How does a small protein settle onto a surface that is both greasy and charged? Our site, on a bacterial DUF2971 domain-containing protein, mixes aromatic rings and methionines with acidic side chains. A binder must cover the nonpolar patches while finding partners for the polar groups it takes out of water.

Here is the target: MSKKIKLYHYTRAEIQSIEQKGILIRTIEQTRRDFMEQYKSKLSSQAIEHFTSSWGHECEDFNIDAQHSVWFVSKRPEENCMGVFYLVSMYGGEVISMIGEGNEDSKRFLESIGEPLEVVCSIPEDDPSLVRYGNTECRLQRAVMPSEIIEINKLSCNPAKSEWKY

And here is our starting minibinder, 79 residues long: DLNDAFSFYLAKIASHRIQRGELLPDDGPKAETLELPGATVTAEEEDDDDGSKVRITIEAEGEVVVFEFDRRTKKLREL

The two are predicted to dock like this:
Amino acid sequence: MSKKIKLYHYTRAEIQSIEQKGILIRTIEQTRRDFMEQYKSKLSSQAIEHFTSSWGHECEDFNIDAQHSVWFVSKRPEENCMGVFYLVSMYGGEVISMIGEGNEDSKRFLESIGEPLEVVCSIPEDDPSLVRYGNTECRLQRAVMPSEIIEINKLSCNPAKSEWKY
Amino acid sequence: DLNDAFSFYLAKIASHRIQRGELLPDDGPKAETLELPGATVTAEEEDDDDGSKVRITIEAEGEVVVFEFDRRTKKLREL
């Protein structure tokens, strides 16, 4: 029997989606398509234009590991760690929010949907999909199953003040 | 670990703003500072043969990390 470790994932997402589906891995194209299918009718024309004119013009060294892995830390960060702020303040992860932050309409929309979450996962420490980086960073090269989630904690996040708390 | 990932994330934001003409627009200054939550980002055009390279300096959480963005190739690398 393999020993399990706790890993901590930070995101802005819908709690029910995580409870039902776990943490999925999607390509950049799938993520953007799913986002537009779900939310386009609620976006302003300015936000839609910002996304559609900006997508496809990103840096070519865009880290593609996010398309194939779920990112974790093995230790809970200190409150107001700014890396966590960027992960939980805006919906859609790096693929959506990194572009969305550049337009005021899209930024406000991404800050208004989903919830700021800490997702606590229990993963076998010898899982062949688990890749460790440095002291605390980990990536899982597969989806997280709902049964591997032991806690979903709603965080306090104030985007206007750039603050978050447990 | 976390500081490295955070610095790279900020450098990608800066590169996207450069590509959109919001940071270092053509006909604009050769160096510009952008204040982001938890960080100061400085972008400055390098004196290089192609005139395409931008040095991006990230000051965050007491650390400084430097990247180079090439407008022509759209490549971003840590220096």

All the structures and binding outcomes we discuss are computational predictions, and none is measured. Each design is compared with the parent sequence, the best one up to that point.

## Design 1: position 37

We begin with p.Pro37Ile, which is expected to help. In a binder loop, proline rests against the target's Phe85, Tyr86 and Ser162, with a backbone hydrogen bond to Tyr86. Isoleucine keeps only the aromatic contacts, which may suit its branched hydrocarbon. Binder Tyr9 also gains a hydrogen bond to target Ser97, so the benefit need not be local. This becomes the parent sequence.

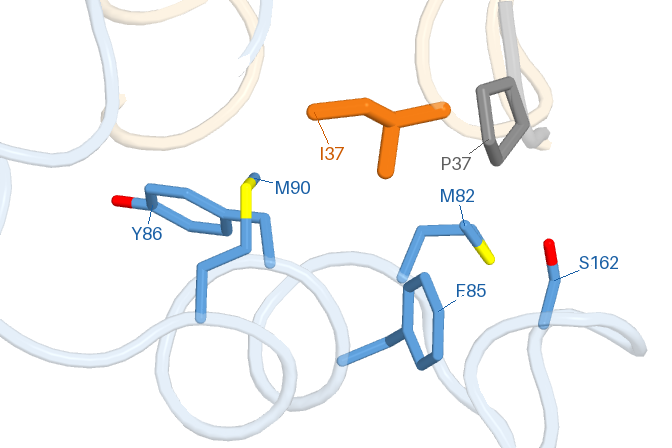
Here p.Pro37Ile lies near target Phe85, Tyr86 and Ser162, with the old side chain gray, the new one orange and target residues blue. These views use one predicted model apiece and draw its polar contacts as dashes; the discussion ignores those that don't recur across predictions.

## Design 2: positions 6, 17, 61 and 76

The combination p.Phe6Asn + p.Arg17Ile + p.Glu61Arg + p.Leu76Ala is predicted to destabilize the complex greatly, and the model cannot place the binder reliably. In the parent sequence, Phe6 covers target Met82 and Tyr86, Arg17 pairs with target Glu101, and Glu61 and Leu76 make hydrogen bonds to the target. Losing the ring or the salt bridge could be costly, but we cannot separate the changes.

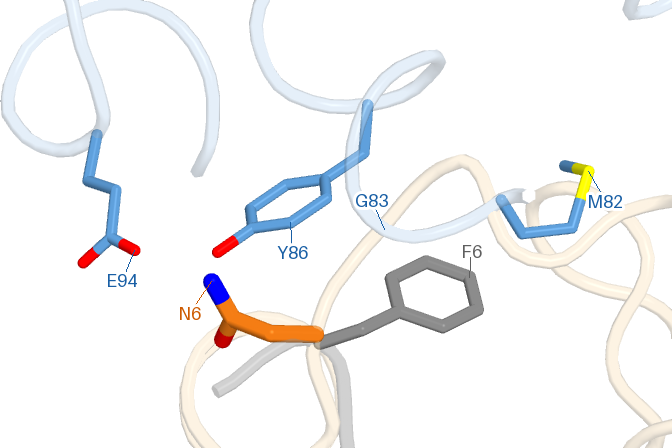
The p.Phe6Asn change is laid onto the earlier pose, beside target Met82, Gly83 and Tyr86.

## Design 3: positions 6, 13, 20 and 37

Next, p.Phe6Trp + p.Ile13Leu + p.Arg20Tyr + p.Ile37Trp is computed to be very unfavorable. No dependable arrangement emerges. The original side chains meet target Met82, Met98, Ser54 and Phe85, respectively, and the larger rings may crowd this surface.

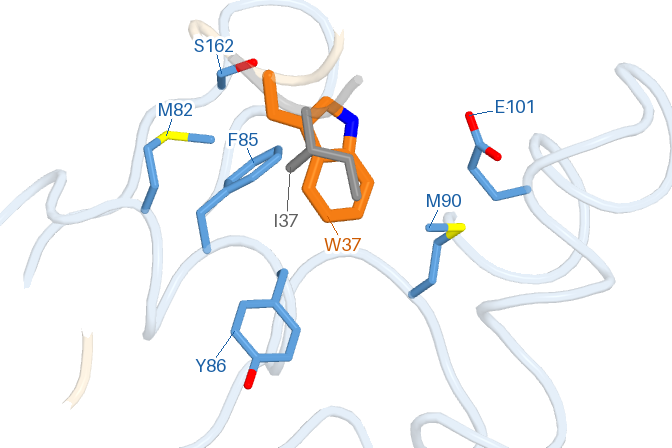
We see p.Ile37Trp with target Met82, Phe85 and Tyr86.

## Design 4: position 74

On its own, p.Lys74Arg is expected to hurt badly. Lysine, on a binder strand, shares a backbone-to-backbone hydrogen bond with target Glu60. Arginine bonds instead to the backbone of target His57 and Glu58, while binder Phe69 leaves target Cys59. The charge is unchanged, so the cost may lie in a poorer fit against this target loop.

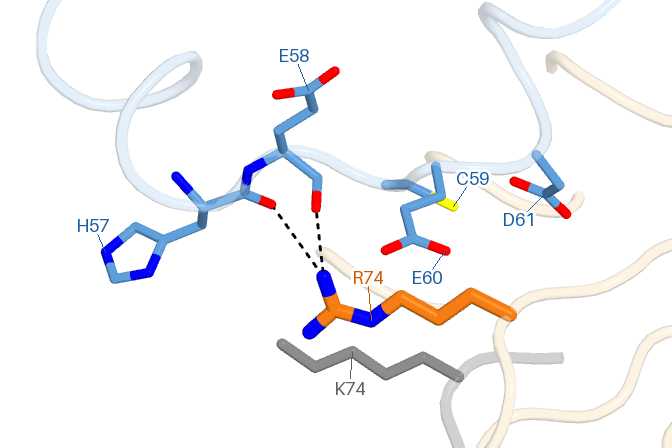
This view shows p.Lys74Arg and the target segment from His57 to Asp61.

## Design 5: positions 2, 6, 12 and 61

With p.Leu2His + p.Phe6Tyr + p.Lys12Met + p.Glu61Lys, a large destabilization is predicted. Histidine gives up leucine's contacts with target Trp71, Val73 and Pro77. Methionine cannot keep the salt bridge to target Glu94, and Lys61 loses the hydrogen bond to the backbone of target Met82. Tyr6 retains phenylalanine's partners. Any of those losses could contribute.

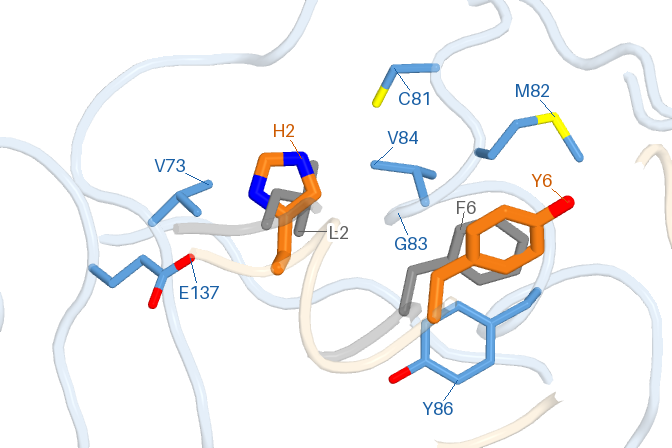
The changes p.Leu2His + p.Phe6Tyr appear with target Val73, Met82, Gly83 and Tyr86.

## Design 6: position 6

Now take p.Phe6Tyr alone, which is computed to be about neutral. Either ring lies against target Met82 and Tyr86, so the hydroxyl seems tolerated. That points to the other changes in design 5 as the likelier trouble. We keep phenylalanine.

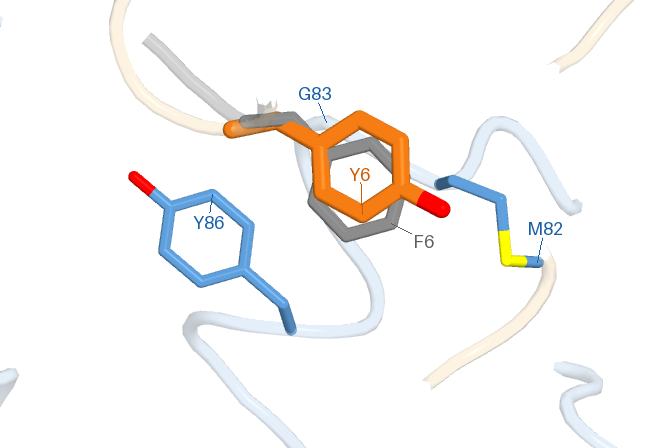
Here is p.Phe6Tyr beside target Met82, Gly83 and Tyr86.

## Design 7: positions 2, 20, 31 and 74

The set p.Leu2Met + p.Arg20Lys + p.Ala31Val + p.Lys74Arg is expected to hurt severely, leaving the binder's placement uncertain. It alters Leu2's nonpolar contacts and Arg20's hydrogen bond to target Ser54, while Ala31 has no steady partner. It also includes the change from design 4, so we learn little about the others.

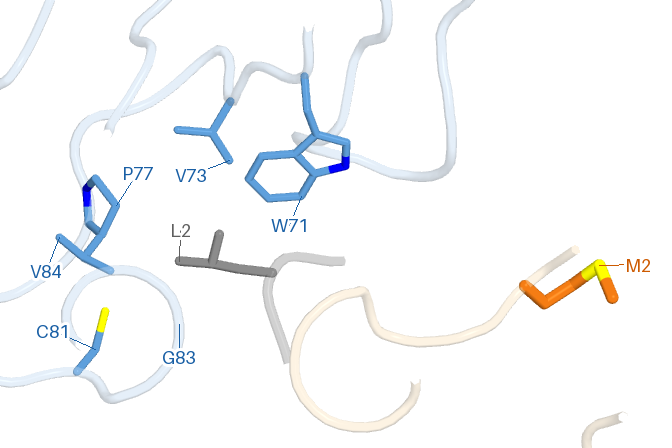
The p.Leu2Met change is overlaid on the earlier pose near target Trp71, Val73 and Pro77.

## Design 8: position 20

For p.Arg20Leu, the computed effect is strongly unfavorable, and no trustworthy pose remains. Arginine reaches from the binder helix to touch and hydrogen-bond with target Ser54. Leucine is shorter and has no side-chain donor, which suggests that this spot needs polar reach.

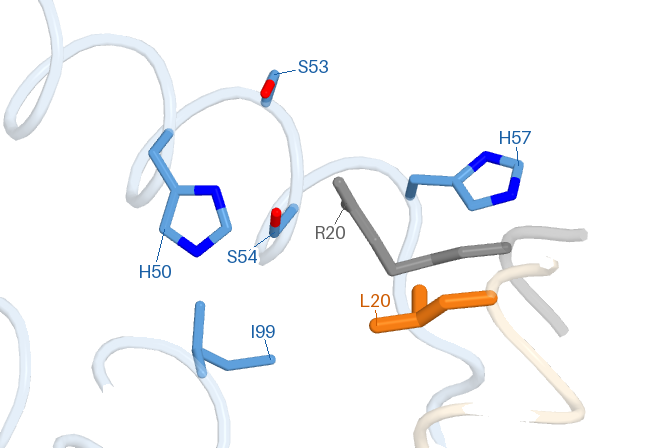
We see p.Arg20Leu with target His50, Ser54 and His57.

## Design 9: position 9

The change p.Tyr9Met is predicted to destabilize the complex sharply, and the model finds no convincing fit. Tyrosine sits among target Tyr86, Glu94 and Met98 and hydrogen-bonds to Ser97. Methionine offers neither a flat ring nor a hydroxyl, and either may matter.

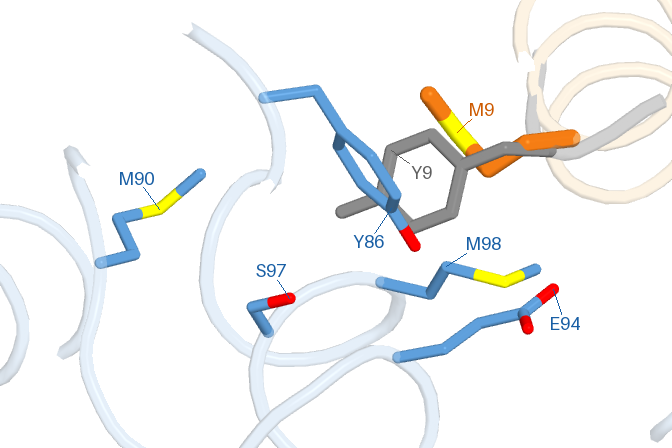
This is p.Tyr9Met among target Tyr86, Glu94, Ser97 and Met98.

## Design 10: position 16

We expect p.His16Ser to hurt. Histidine fits against target Ser54, Glu58 and Ile99, whereas serine only grazes the last two. The smaller side chain probably leaves this space underfilled.

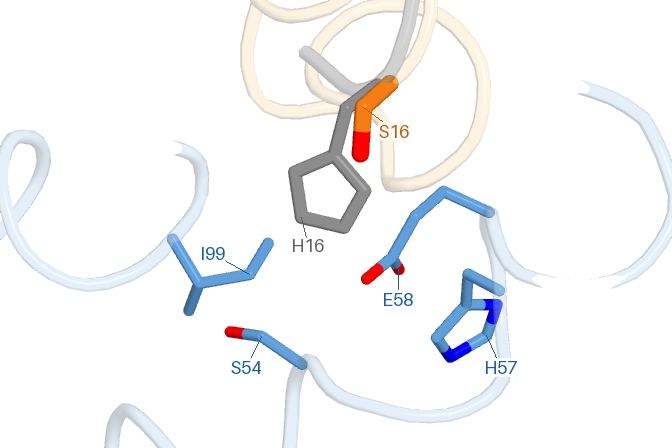
The view shows p.His16Ser with target Ser54, Glu58 and Ile99.

## Design 11: positions 3, 4, 37 and 74

Together, p.Asn3Met + p.Asp4Arg + p.Ile37Pro + p.Lys74Arg are predicted to stabilize the complex. Neither Asn3 nor Asp4 has a steady partner in the parent sequence. Met3 now nestles against target Trp71, Pro77, Cys81 and Glu137, partly taking over from binder Leu2. Arg4 hydrogen-bonds to the backbone of target Tyr133 and, through its own backbone, to Glu137. Pro37 recovers its bond to target Tyr86.

Notice that Arg74 now reaches target Gly56 and His57 while keeping the backbone bond to Glu60 that it loses in design 4. Context apparently matters, though no single change can take the credit. The whole set enters the parent sequence.

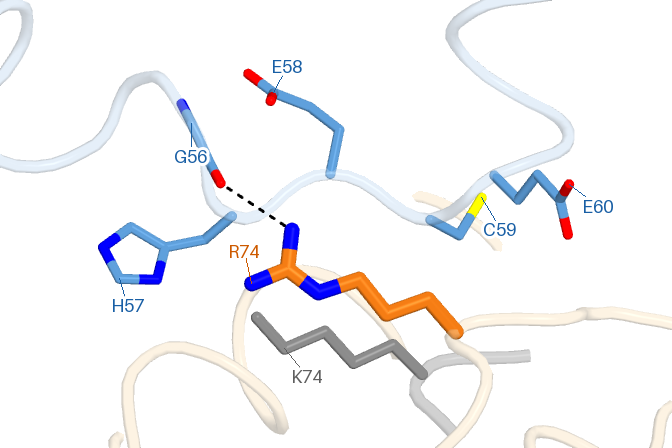
Here p.Lys74Arg is drawn with target Gly56, His57 and Glu60.

## Design 12: position 37

The substitution p.Pro37Asn is computed to be highly unfavorable. Proline's contact and backbone bond with target Tyr86 disappear, and asparagine merely brushes target Met82, Phe85 and Glu101. Binder Met3 also loses its nonpolar partners. Since proline and isoleucine both serve here, this aromatic patch seems to prefer a compact nonpolar neighbor.

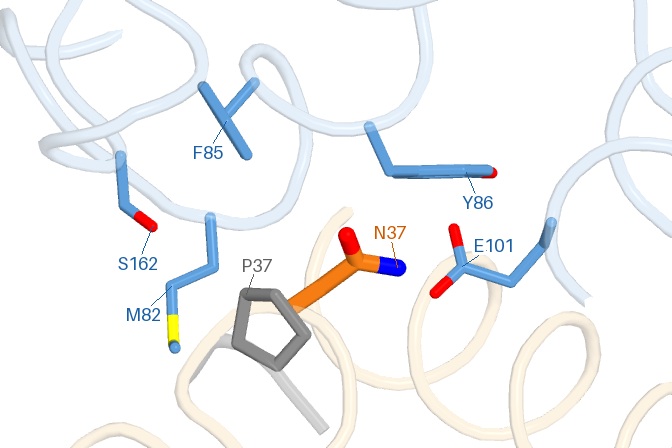
We see p.Pro37Asn near target Met82, Phe85, Tyr86 and Glu101.

## Design 13: positions 4, 6, 12 and 73

A large destabilization is predicted for p.Arg4Phe + p.Phe6Tyr + p.Lys12Arg + p.Thr73Pro. Phe4 loses target Tyr133, and Arg12 keeps the salt bridge to target Glu94 but drops the one to Asp65. Tyr6 holds its contacts, while Pro73 gives up a faint touch on target Glu60. The lost polar links may matter, but the whole binder shifts, blurring the cause.

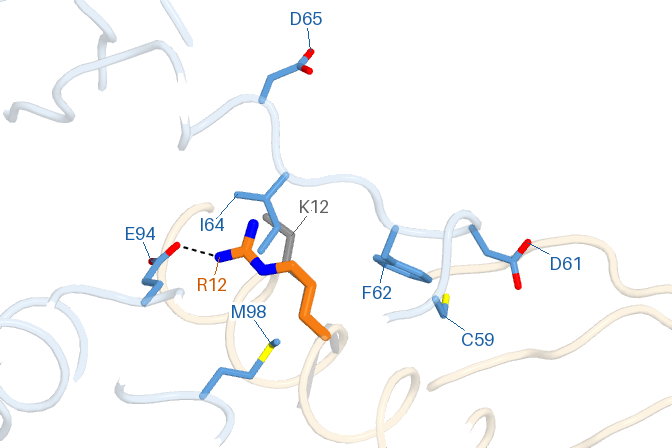
This view shows p.Lys12Arg with target Phe62, Asp65 and Glu94.

## Design 14: positions 4, 74, 75 and 76

The group p.Arg4Thr + p.Arg74Trp + p.Lys75Gly + p.Leu76Phe is expected to hurt. Thr4 and Gly75 lack steady contacts. Trp74 trades arginine's hydrogen bonds for contact with target Cys59 and Glu60 and a backbone bond to Asn63, while Phe76 moves from target Cys59 to Asn63. The binder shifts, and the added rings apparently fail to repay the losses.

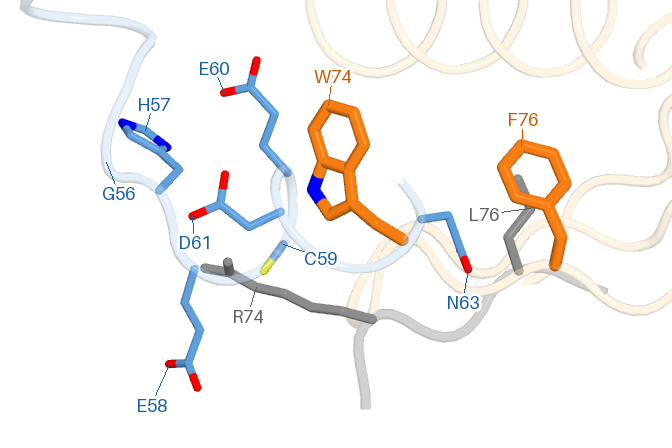
The changes p.Arg74Trp + p.Leu76Phe appear with target His57, Cys59, Glu60 and Asn63.

## Design 15: positions 13, 16, 38 and 75

The outcome for p.Ile13Phe + p.His16Tyr + p.Gly38Trp + p.Lys75Arg is computed to be unfavorable. Position 13 exchanges target Glu101 for Met98, and Tyr16 loses histidine's contacts with target Glu58 and Met98. Trp38 does gain contact with target Met82, and Arg75 a salt bridge to target Asp61. But binder Tyr9 swaps its bonds to target Ser97 and Met98 for one to Glu101, so the extra bulk may disturb the helix's fit.

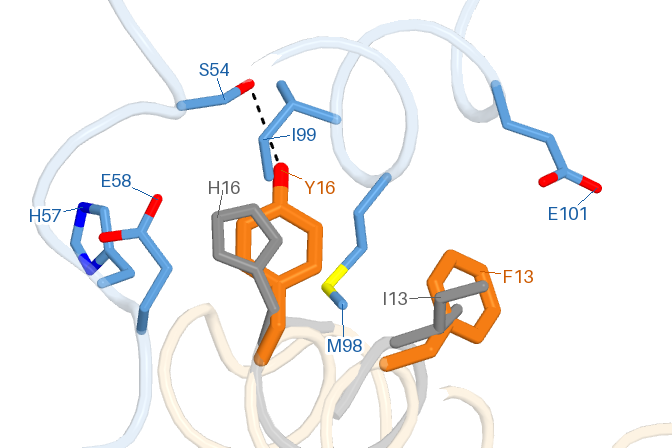
Here are p.His16Tyr + p.Ile13Phe with target Ser54, Glu58, Met98 and Glu101.

## What this target wants

Design 11 is the best overall, with a confidently modelled interface and binding predicted to be much more favorable than at the start. It differs from the starting sequence by p.Asn3Met + p.Asp4Arg + p.Lys74Arg.

Its sequence is: DLMRAFSFYLAKIASHRIQRGELLPDDGPKAETLELPGATVTAEEEDDDDGSKVRITIEAEGEVVVFEFDRRTRKLREL

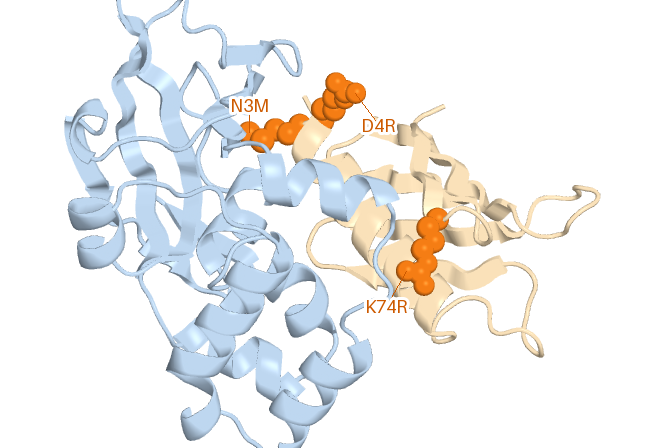
The final complex has the target in pale blue, the binder in pale orange and side chains that differ from the start as orange spheres.

The predictions favor a binder helix with phenylalanine or tyrosine at position 6, against target Met82 and Tyr86, and with Tyr9 supplying a ring and a hydrogen bond near target Ser97. Further along, they favor His16 filling the space by target Ile99, and Arg20 reaching target Ser54. Position 37 does best with proline or isoleucine beside target Tyr86.

With evidence only from combined changes, they also favor Met3 by target Trp71, Arg4 by target Tyr133, and Lys12 and Arg17 opposite the target's carboxylates. Arginine at position 74 is favored only in a setting that preserves its backbone bond to target Glu60.

They argue against shrinking position 16, putting asparagine at 37, stripping the hydrogen-bonding side chains from 9 or 20, and adding several bulky rings at once.